Mutational analysis of a nanobody against a DUF721 domain

A site made mostly of charged and polar helical surface poses a chemical problem: it offers little hydrophobic area to bury, and each polar group removed from water needs a new partner. The target here, a DUF721 domain-containing protein from the Patescibacteria group, presents such a surface, with a small nonpolar patch of valine and cysteine. The binder is a 118-residue nanobody (VHH). Every structure and effect described is a computed prediction, with no laboratory measurement behind it.

Target sequence: MQSISFFLDRFKKFSRPDIQIRESVSKAIKSEIGADVPEKDISVKEGVVYIKTHNSILKNELFLKKKNILDTIQNVCGIKNIRDIK

Starting nanobody: QVQLQESGGGLVQAGGSLRLSCAASGTISNISAMGWYRQAPGKEREFVATILIDDFKNYADSVKGRFTISRDNAKNTVYLQMNSLKPEDTAVYYCAVFKRGNPLTAYWGQGTQVTVSS

This is the structural model for those sequences.
């Protein structure tokens, strides 16, 4: 009973820290902007958060509030290894 | 103006438990989070736990599974239940309150000493 899914579990490239980071990023954005960005639209790579959205108003708010969102992630959520949001 | 009053610190044997409380008073309507930080002698103040206004909780890796943060919104009070205490947990524990839009500008309590003996 060998399962292909056991070997494809390396597809789980997000670990528990990545899941926690995405939840915290979603909460930080909600706190600072009031926008609901679901975790599925958030990815984290090498300390950089990427937000997938087609909403230009949200993109502009993310740019304008970037420092506050980063500060919330780092200081309020305790995630020190996030350095940027794109 | 927000005033913070911490309580529940003290001396406890390793493996023991303490419950910290922090009551906030004042007229702050933009509170986004409450939490706990600690500072051991000769070290920088470090994050322990926070609870956001929607009850989302964050913990430092060193305390996960041993510490639990909770809040009583009716009393504007945050709690830290500290179980399985270790000598490394010895520090002054500070309550913090954060405002929306100013995440670096926290209101801090005066701190409560927690000492864990071996």

Residues are numbered sequentially along each chain, not by an antibody scheme. In the starting design, CDR2 lies against target Ser24, Lys27, Val76 and Cys77, while CDR3 reaches target Ser31 and the helix running through Asn68 to Val76. Framework residues Tyr37, Phe47 and Lys64 also meet the target. Each candidate is made from and compared with the incumbent, the best design so far.

1. N58Q, in CDR2, is predicted to weaken binding. Asn58 hydrogen-bonds to target Ser24 and rests against target Cys77. Glutamine keeps the amide but adds a methylene, which may push it out of position, although the candidate has no reliable pose to confirm this.

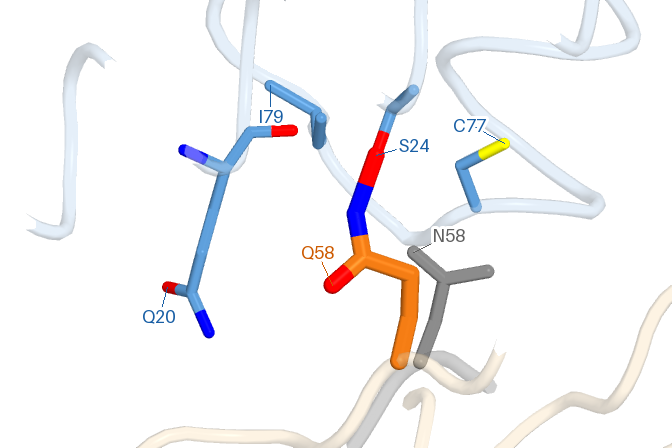
N58Q beside target Gln20, Ser24 and Cys77, with the old side chain in gray, the new one in orange and target residues in blue. Throughout, dashed lines are the polar contacts of just the one model drawn; some don't hold up in repeat predictions, and the text doesn't count them.

2. With R100K, in CDR3, predicted binding is essentially unchanged, and the incumbent stays. Arg100 touches target Ser31 and hydrogen-bonds to its backbone, whereas lysine finds no consistent partner. The arginine's contacts therefore seem to contribute little.

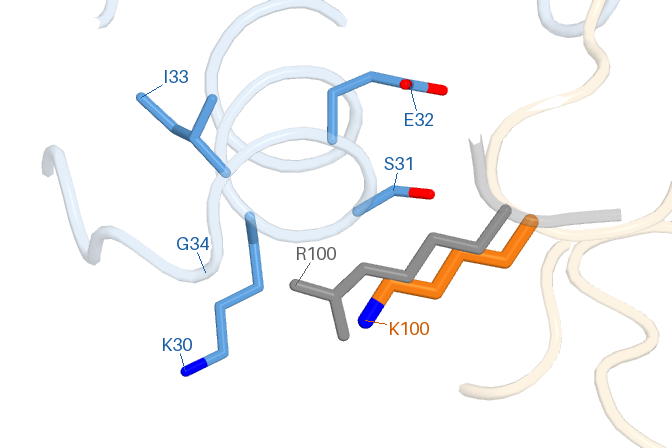
R100K near target Lys30, Ser31 and Glu32.

3. The predicted effect of F56K, in CDR2, is negative. The Phe56 ring lies across target Glu23, Ser24 and Lys27. The candidate cannot be placed with confidence, but lysine would remove that flat surface and could be repelled by target Lys27.

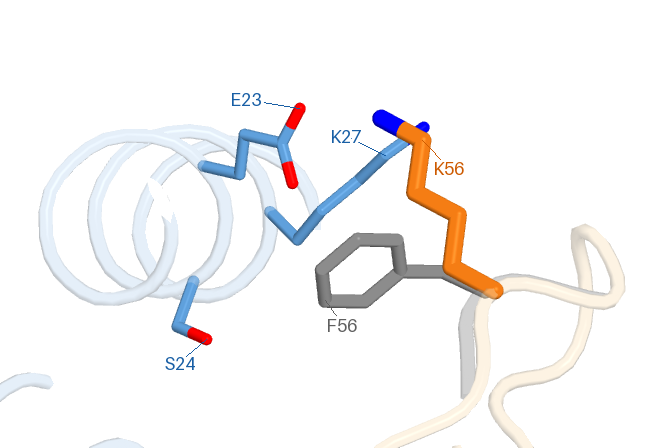
F56K laid onto the earlier design's pose, with target Glu23, Ser24 and Lys27.

4. The candidate carrying L104Y, in CDR3, is expected to be a weaker binder. Leu104 sits against target Asp71, and the position of its replacement is uncertain. A bulky aromatic ring may be hard to accommodate so close to the helix.

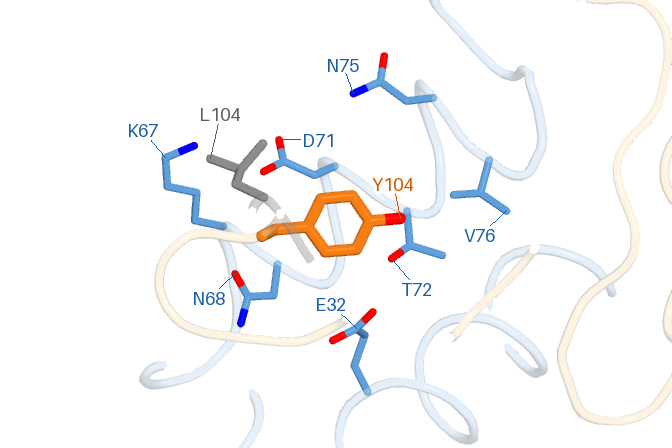
L104Y with nearby target residues, including Asn68, Asp71, Thr72 and Asn75.

5. Predicted affinity decreases with N58L. Leucine is about the size of asparagine and might still touch target Cys77, but its side chain cannot hydrogen-bond to target Ser24. No dependable pose emerges, so a need for polarity here is an inference.

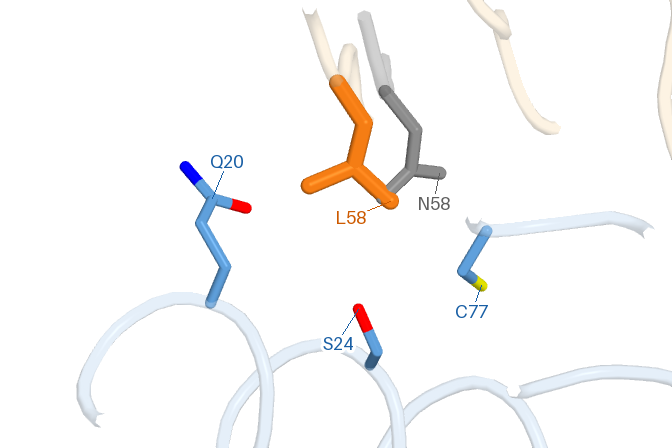
N58L beside target Gln20, Ser24 and Cys77.

6. L52F, in CDR2, is predicted to strengthen binding, and the candidate becomes the incumbent. Leu52 leans on target Lys27, whereas Phe52 reaches target Thr72, Val76 and Cys77. The larger ring probably helps by covering the site's scarce nonpolar surface and shielding it from water.

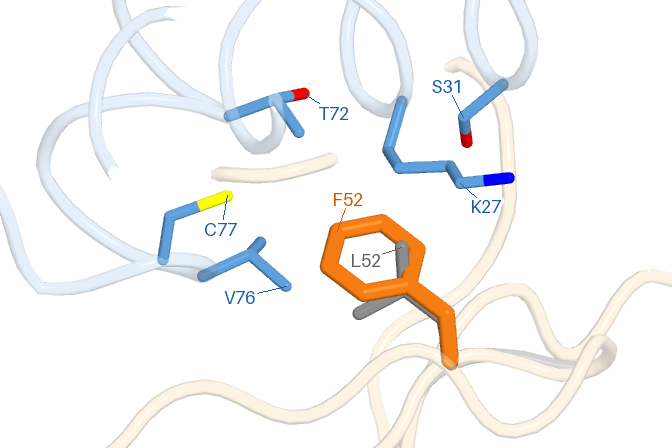
L52F among target Lys27, Ser31, Thr72, Val76 and Cys77.

7. G101T and P103Q, both in CDR3, leave predicted binding about the same and are not kept. The Gly101 backbone hydrogen-bonds to target Glu32, and Pro103 contacts target Asn68, Asp71 and Thr72. Neither replacement holds a lasting contact. Binder Arg100, however, gains a salt bridge to target Glu32, which may offset the losses.

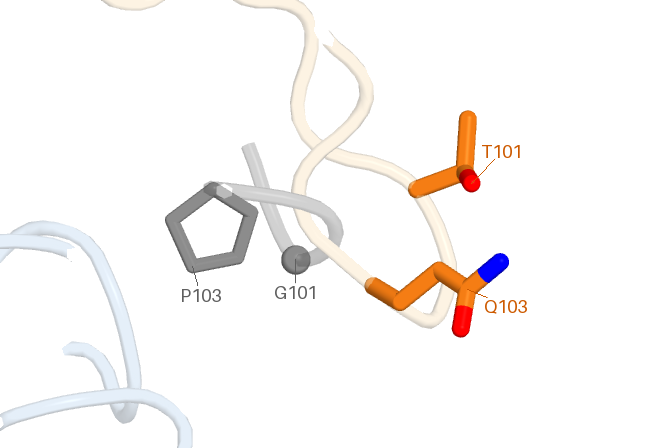
G101T and P103Q, with the old binder laid onto the new pose and no target residue close enough to draw.

8. Predicted binding is reduced by N58G. Glycine removes the side chain that meets target Ser24 and Cys77 and also makes the backbone more flexible. Either change could matter, and the modelled complex is too uncertain to distinguish them.

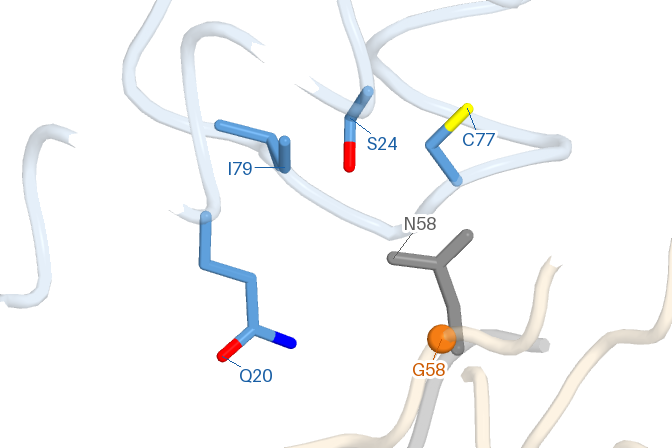
N58G near target Gln20, Ser24, Cys77 and Ile79.

9. Combining N58Q with G101D has a strongly negative predicted effect. The incumbent's hydrogen bonds from these positions go to target Ser24 and Glu32, and the candidate has no trustworthy pose. N58Q alone is unfavorable in the starting design, and Asp101 might add repulsion from target Glu32, but its share is not isolated.

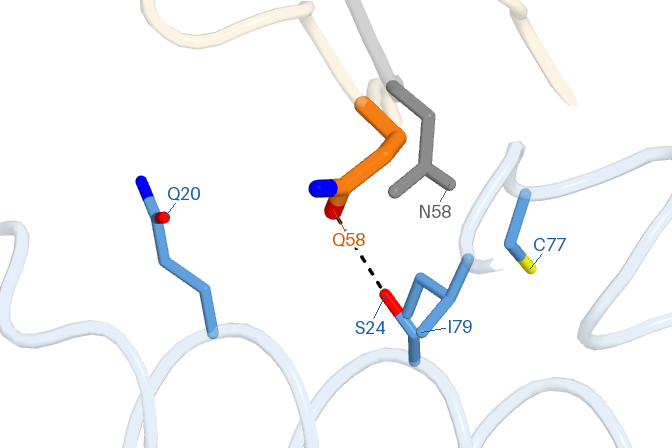
The N58Q mutation with target Gln20, Ser24, Cys77 and Ile79.

10. With S32N in CDR1 and F98L in CDR3, the candidate is expected to be a much weaker binder. Ser32 only grazes target Ser31, while Phe98 presses against target Val76. Reduced cover of that valine is a plausible cause, although the new contacts are unresolved and either mutation could be responsible.

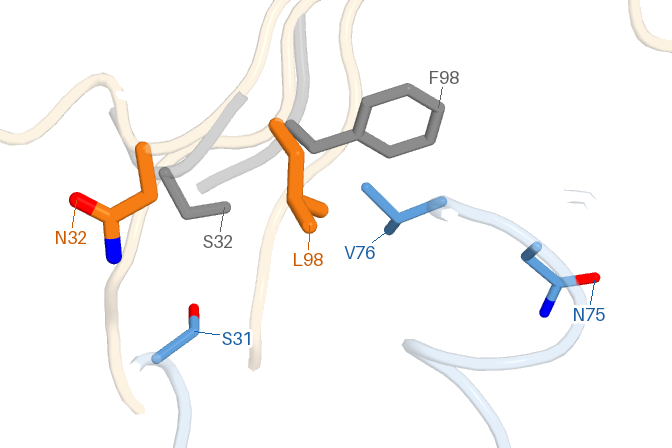
S32N and F98L laid onto the earlier design's pose, with target Ser31, Asn75 and Val76.

11. Predicted affinity decreases sharply with N58D. Aspartate nearly matches asparagine in shape, but it lacks the amide's hydrogen-bond donor and would bring a charge next to target Ser24 and Cys77. No clear binding geometry is obtained. Together with the glutamine, leucine and glycine results, this suggests that the position needs a short, neutral amide.

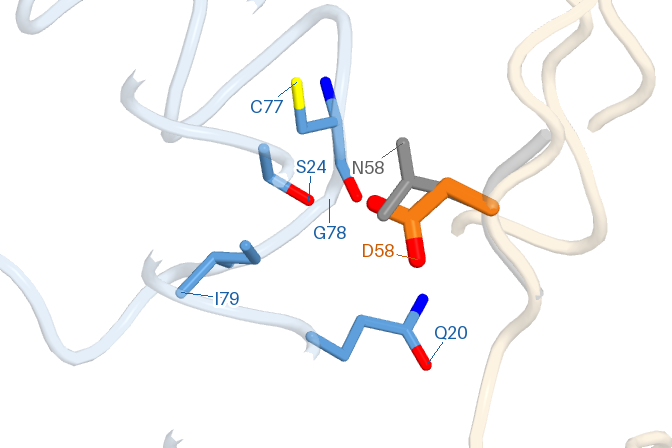
N58D laid onto the earlier design's pose, near target Gln20, Ser24, Cys77 and Gly78.

12. F52T and F98V together are predicted to weaken binding greatly. Both incumbent rings touch target Val76, and Phe52 also covers target Thr72 and Cys77. The small, branched replacements probably cannot span this patch, though the candidate's placement is unreliable and their separate costs are unknown.

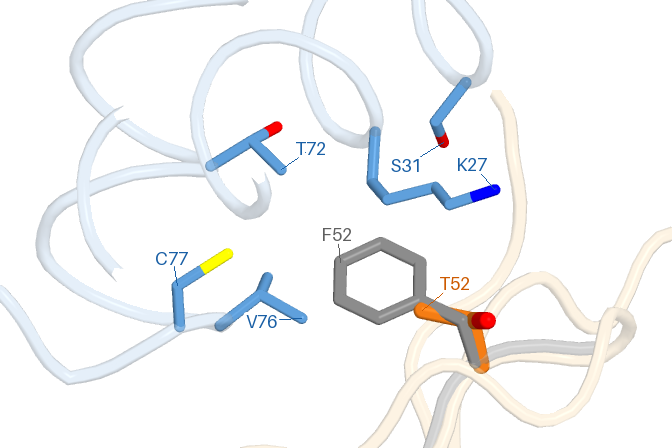
F52T laid onto the earlier design's pose, with target Lys27, Ser31, Thr72, Val76 and Cys77.

13. The predicted effect of G101H is neutral, so the incumbent remains. His101 preserves the backbone hydrogen bond to target Glu32, lies against that residue and adds a hydrogen bond to its main chain. Extra polar contacts need not bring a gain, perhaps because they only replace interactions with water.

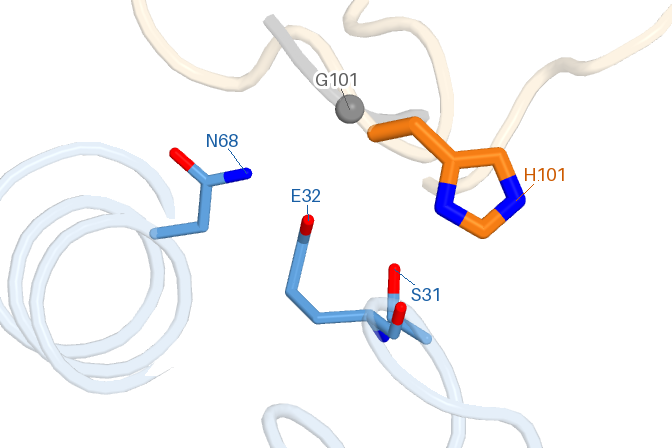
G101H beside target Ser31, Glu32 and Asn68.

14. Predicted affinity increases greatly with L104G, which joins L52F in the incumbent. Leu104 contacts target Asp71 and Asn75, whereas glycine scarcely reaches them. Elsewhere, binder Phe98 now meets target Asn75, and binder Pro103 meets target Glu32. Removing the side chain may let CDR3 settle more closely, a reading consistent with the unfavorable result for the larger tyrosine.

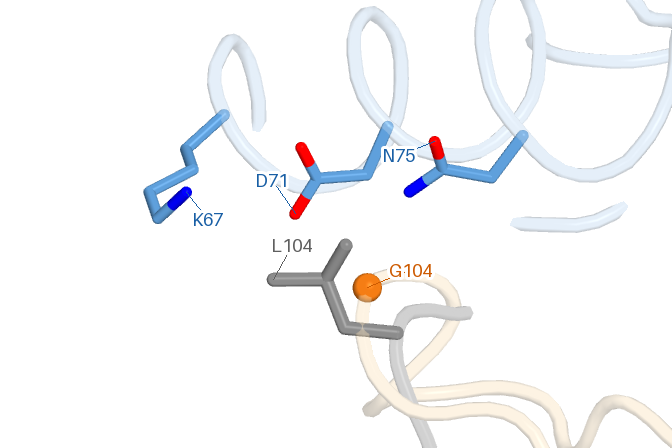
L104G near target Lys67, Asp71 and Asn75.

15. When S32K in CDR1 is paired with D54Y in CDR2, predicted binding is reduced. Binder Lys32 replaces a marginal contact with a salt bridge to target Glu32 and a hydrogen bond to target Thr72. Tyr54 gives up the aspartate's salt bridge to target Lys27 and lies against target Lys30 and Ser31. In CDR3, Phe98 loses target Asn75, and Gly101 and Pro103 lose target Glu32. The lysine may compete with that loop, but the lost salt bridge could also explain the result.

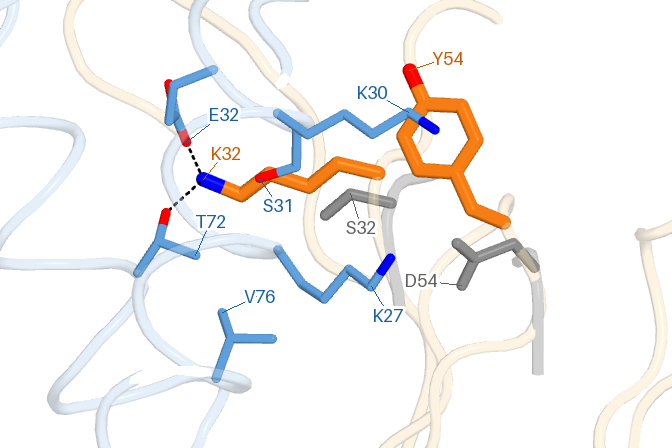
S32K and D54Y with target Lys27, Lys30, Ser31, Glu32 and Thr72.

16. T50I, in CDR2, has a strongly negative predicted effect. Thr50 touches target Val76 and hydrogen-bonds to its backbone. Isoleucine replaces the hydroxyl with a larger nonpolar group, which would remove that bond and might crowd the patch. The candidate yields no convincing pose in which to check this.

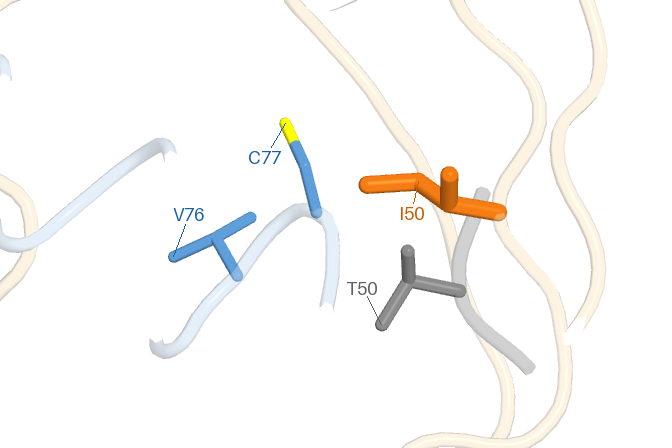
T50I beside target Val76 and Cys77.

17. With F56E in CDR2 and P103A in CDR3, the candidate is expected to be a stronger binder, and both mutations are kept. Of the former ring's partners, Glu56 retains only target Lys27. Its charge suits that neighbor, unlike the earlier lysine, although no salt bridge is modelled. Ala103 keeps target Asp71 and Thr72, releases target Glu32 and Asn68, and hydrogen-bonds through its backbone to target Asn75, plausibly using the NH that proline lacks. Binder Asn58 switches its hydrogen bond from target Ser24 to target Lys27, which also bonds to the backbone of binder Lys57, and binder Ala33 reaches target Val76. Binder Asp54 loses its salt bridge, and binder Gly101 loses a backbone bond to target Asn68. The gain cannot be assigned to either mutation alone.

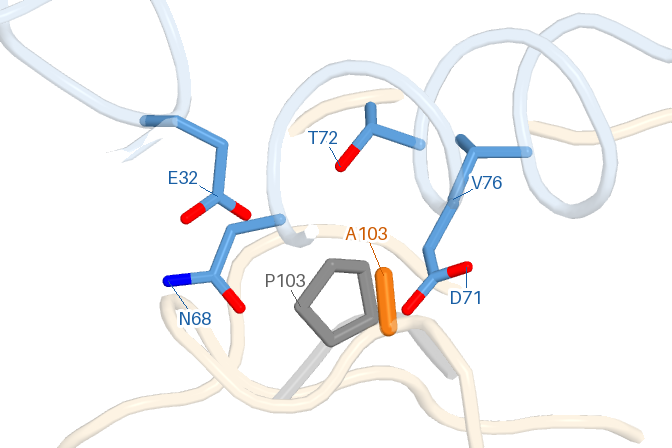
P103A among target Glu32, Asn68, Asp71, Thr72 and Val76.

18. F52H is predicted to weaken binding severely, and the incumbent stands. Phe52 by now contacts target Lys27, Ser31, Thr72, Val76 and Cys77, whereas histidine merely brushes target Ser31. Binder Lys57 and Asn58 lose their hydrogen bonds to target Lys27, and binder Arg100 leaves target Glu32. The smaller, more polar ring apparently cannot fill this hydrophobic position.

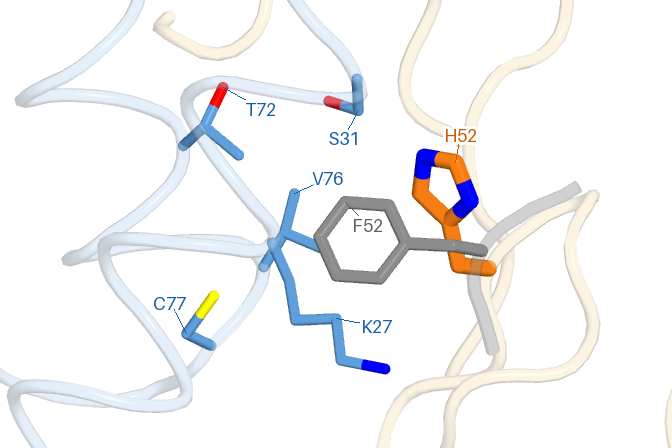
F52H with target Lys27, Ser31, Thr72, Val76 and Cys77.

The best design overall is candidate 17, which carries L52F, F56E, P103A and L104G. Its interface is modelled with confidence, and it is expected to be a much stronger binder than the starting nanobody.

Final nanobody: QVQLQESGGGLVQAGGSLRLSCAASGTISNISAMGWYRQAPGKEREFVATIFIDDEKNYADSVKGRFTISRDNAKNTVYLQMNSLKPEDTAVYYCAVFKRGNAGTAYWGQGTQVTVSS

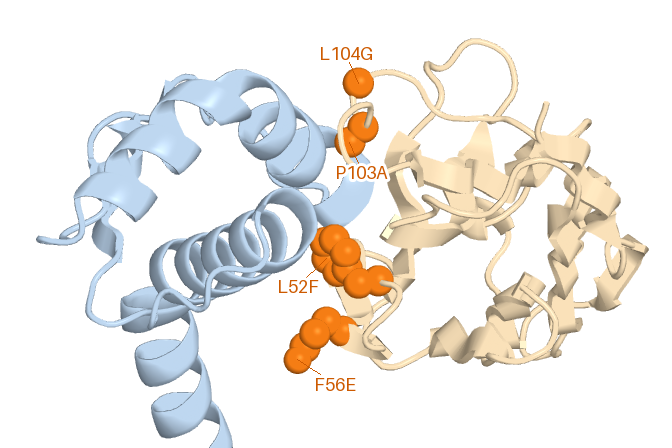
The final complex, with the target in pale blue, the binder in pale orange and side chains that differ from the start as orange spheres.

The predictions favor a binder that covers target Val76 and Cys77 with hydrophobic side chains and surrounds them with closely fitted hydrogen bonds. On the binder, this means phenylalanine at 52, a small hydroxyl-bearing threonine at 50 and asparagine at 58, whose hydrogen-bond partner can vary. Phe98 also appears important, though it is only mutated alongside other positions. Framework Tyr37 and Phe47 border the same patch but are untested.

Around this core, the predictions favor glycine at binder position 104 and, as a pair, glutamate at 56 with alanine at 103. In that arrangement the CDR3 backbone hydrogen-bonds to target Glu32, Asp71 and Asn75. Binder positions 100 and 101 tolerate some change without predicted benefit. The changes disfavored are bulk at 104, lysine at 56, smaller or more polar side chains at 52, isoleucine at 50 and every replacement tried at 58.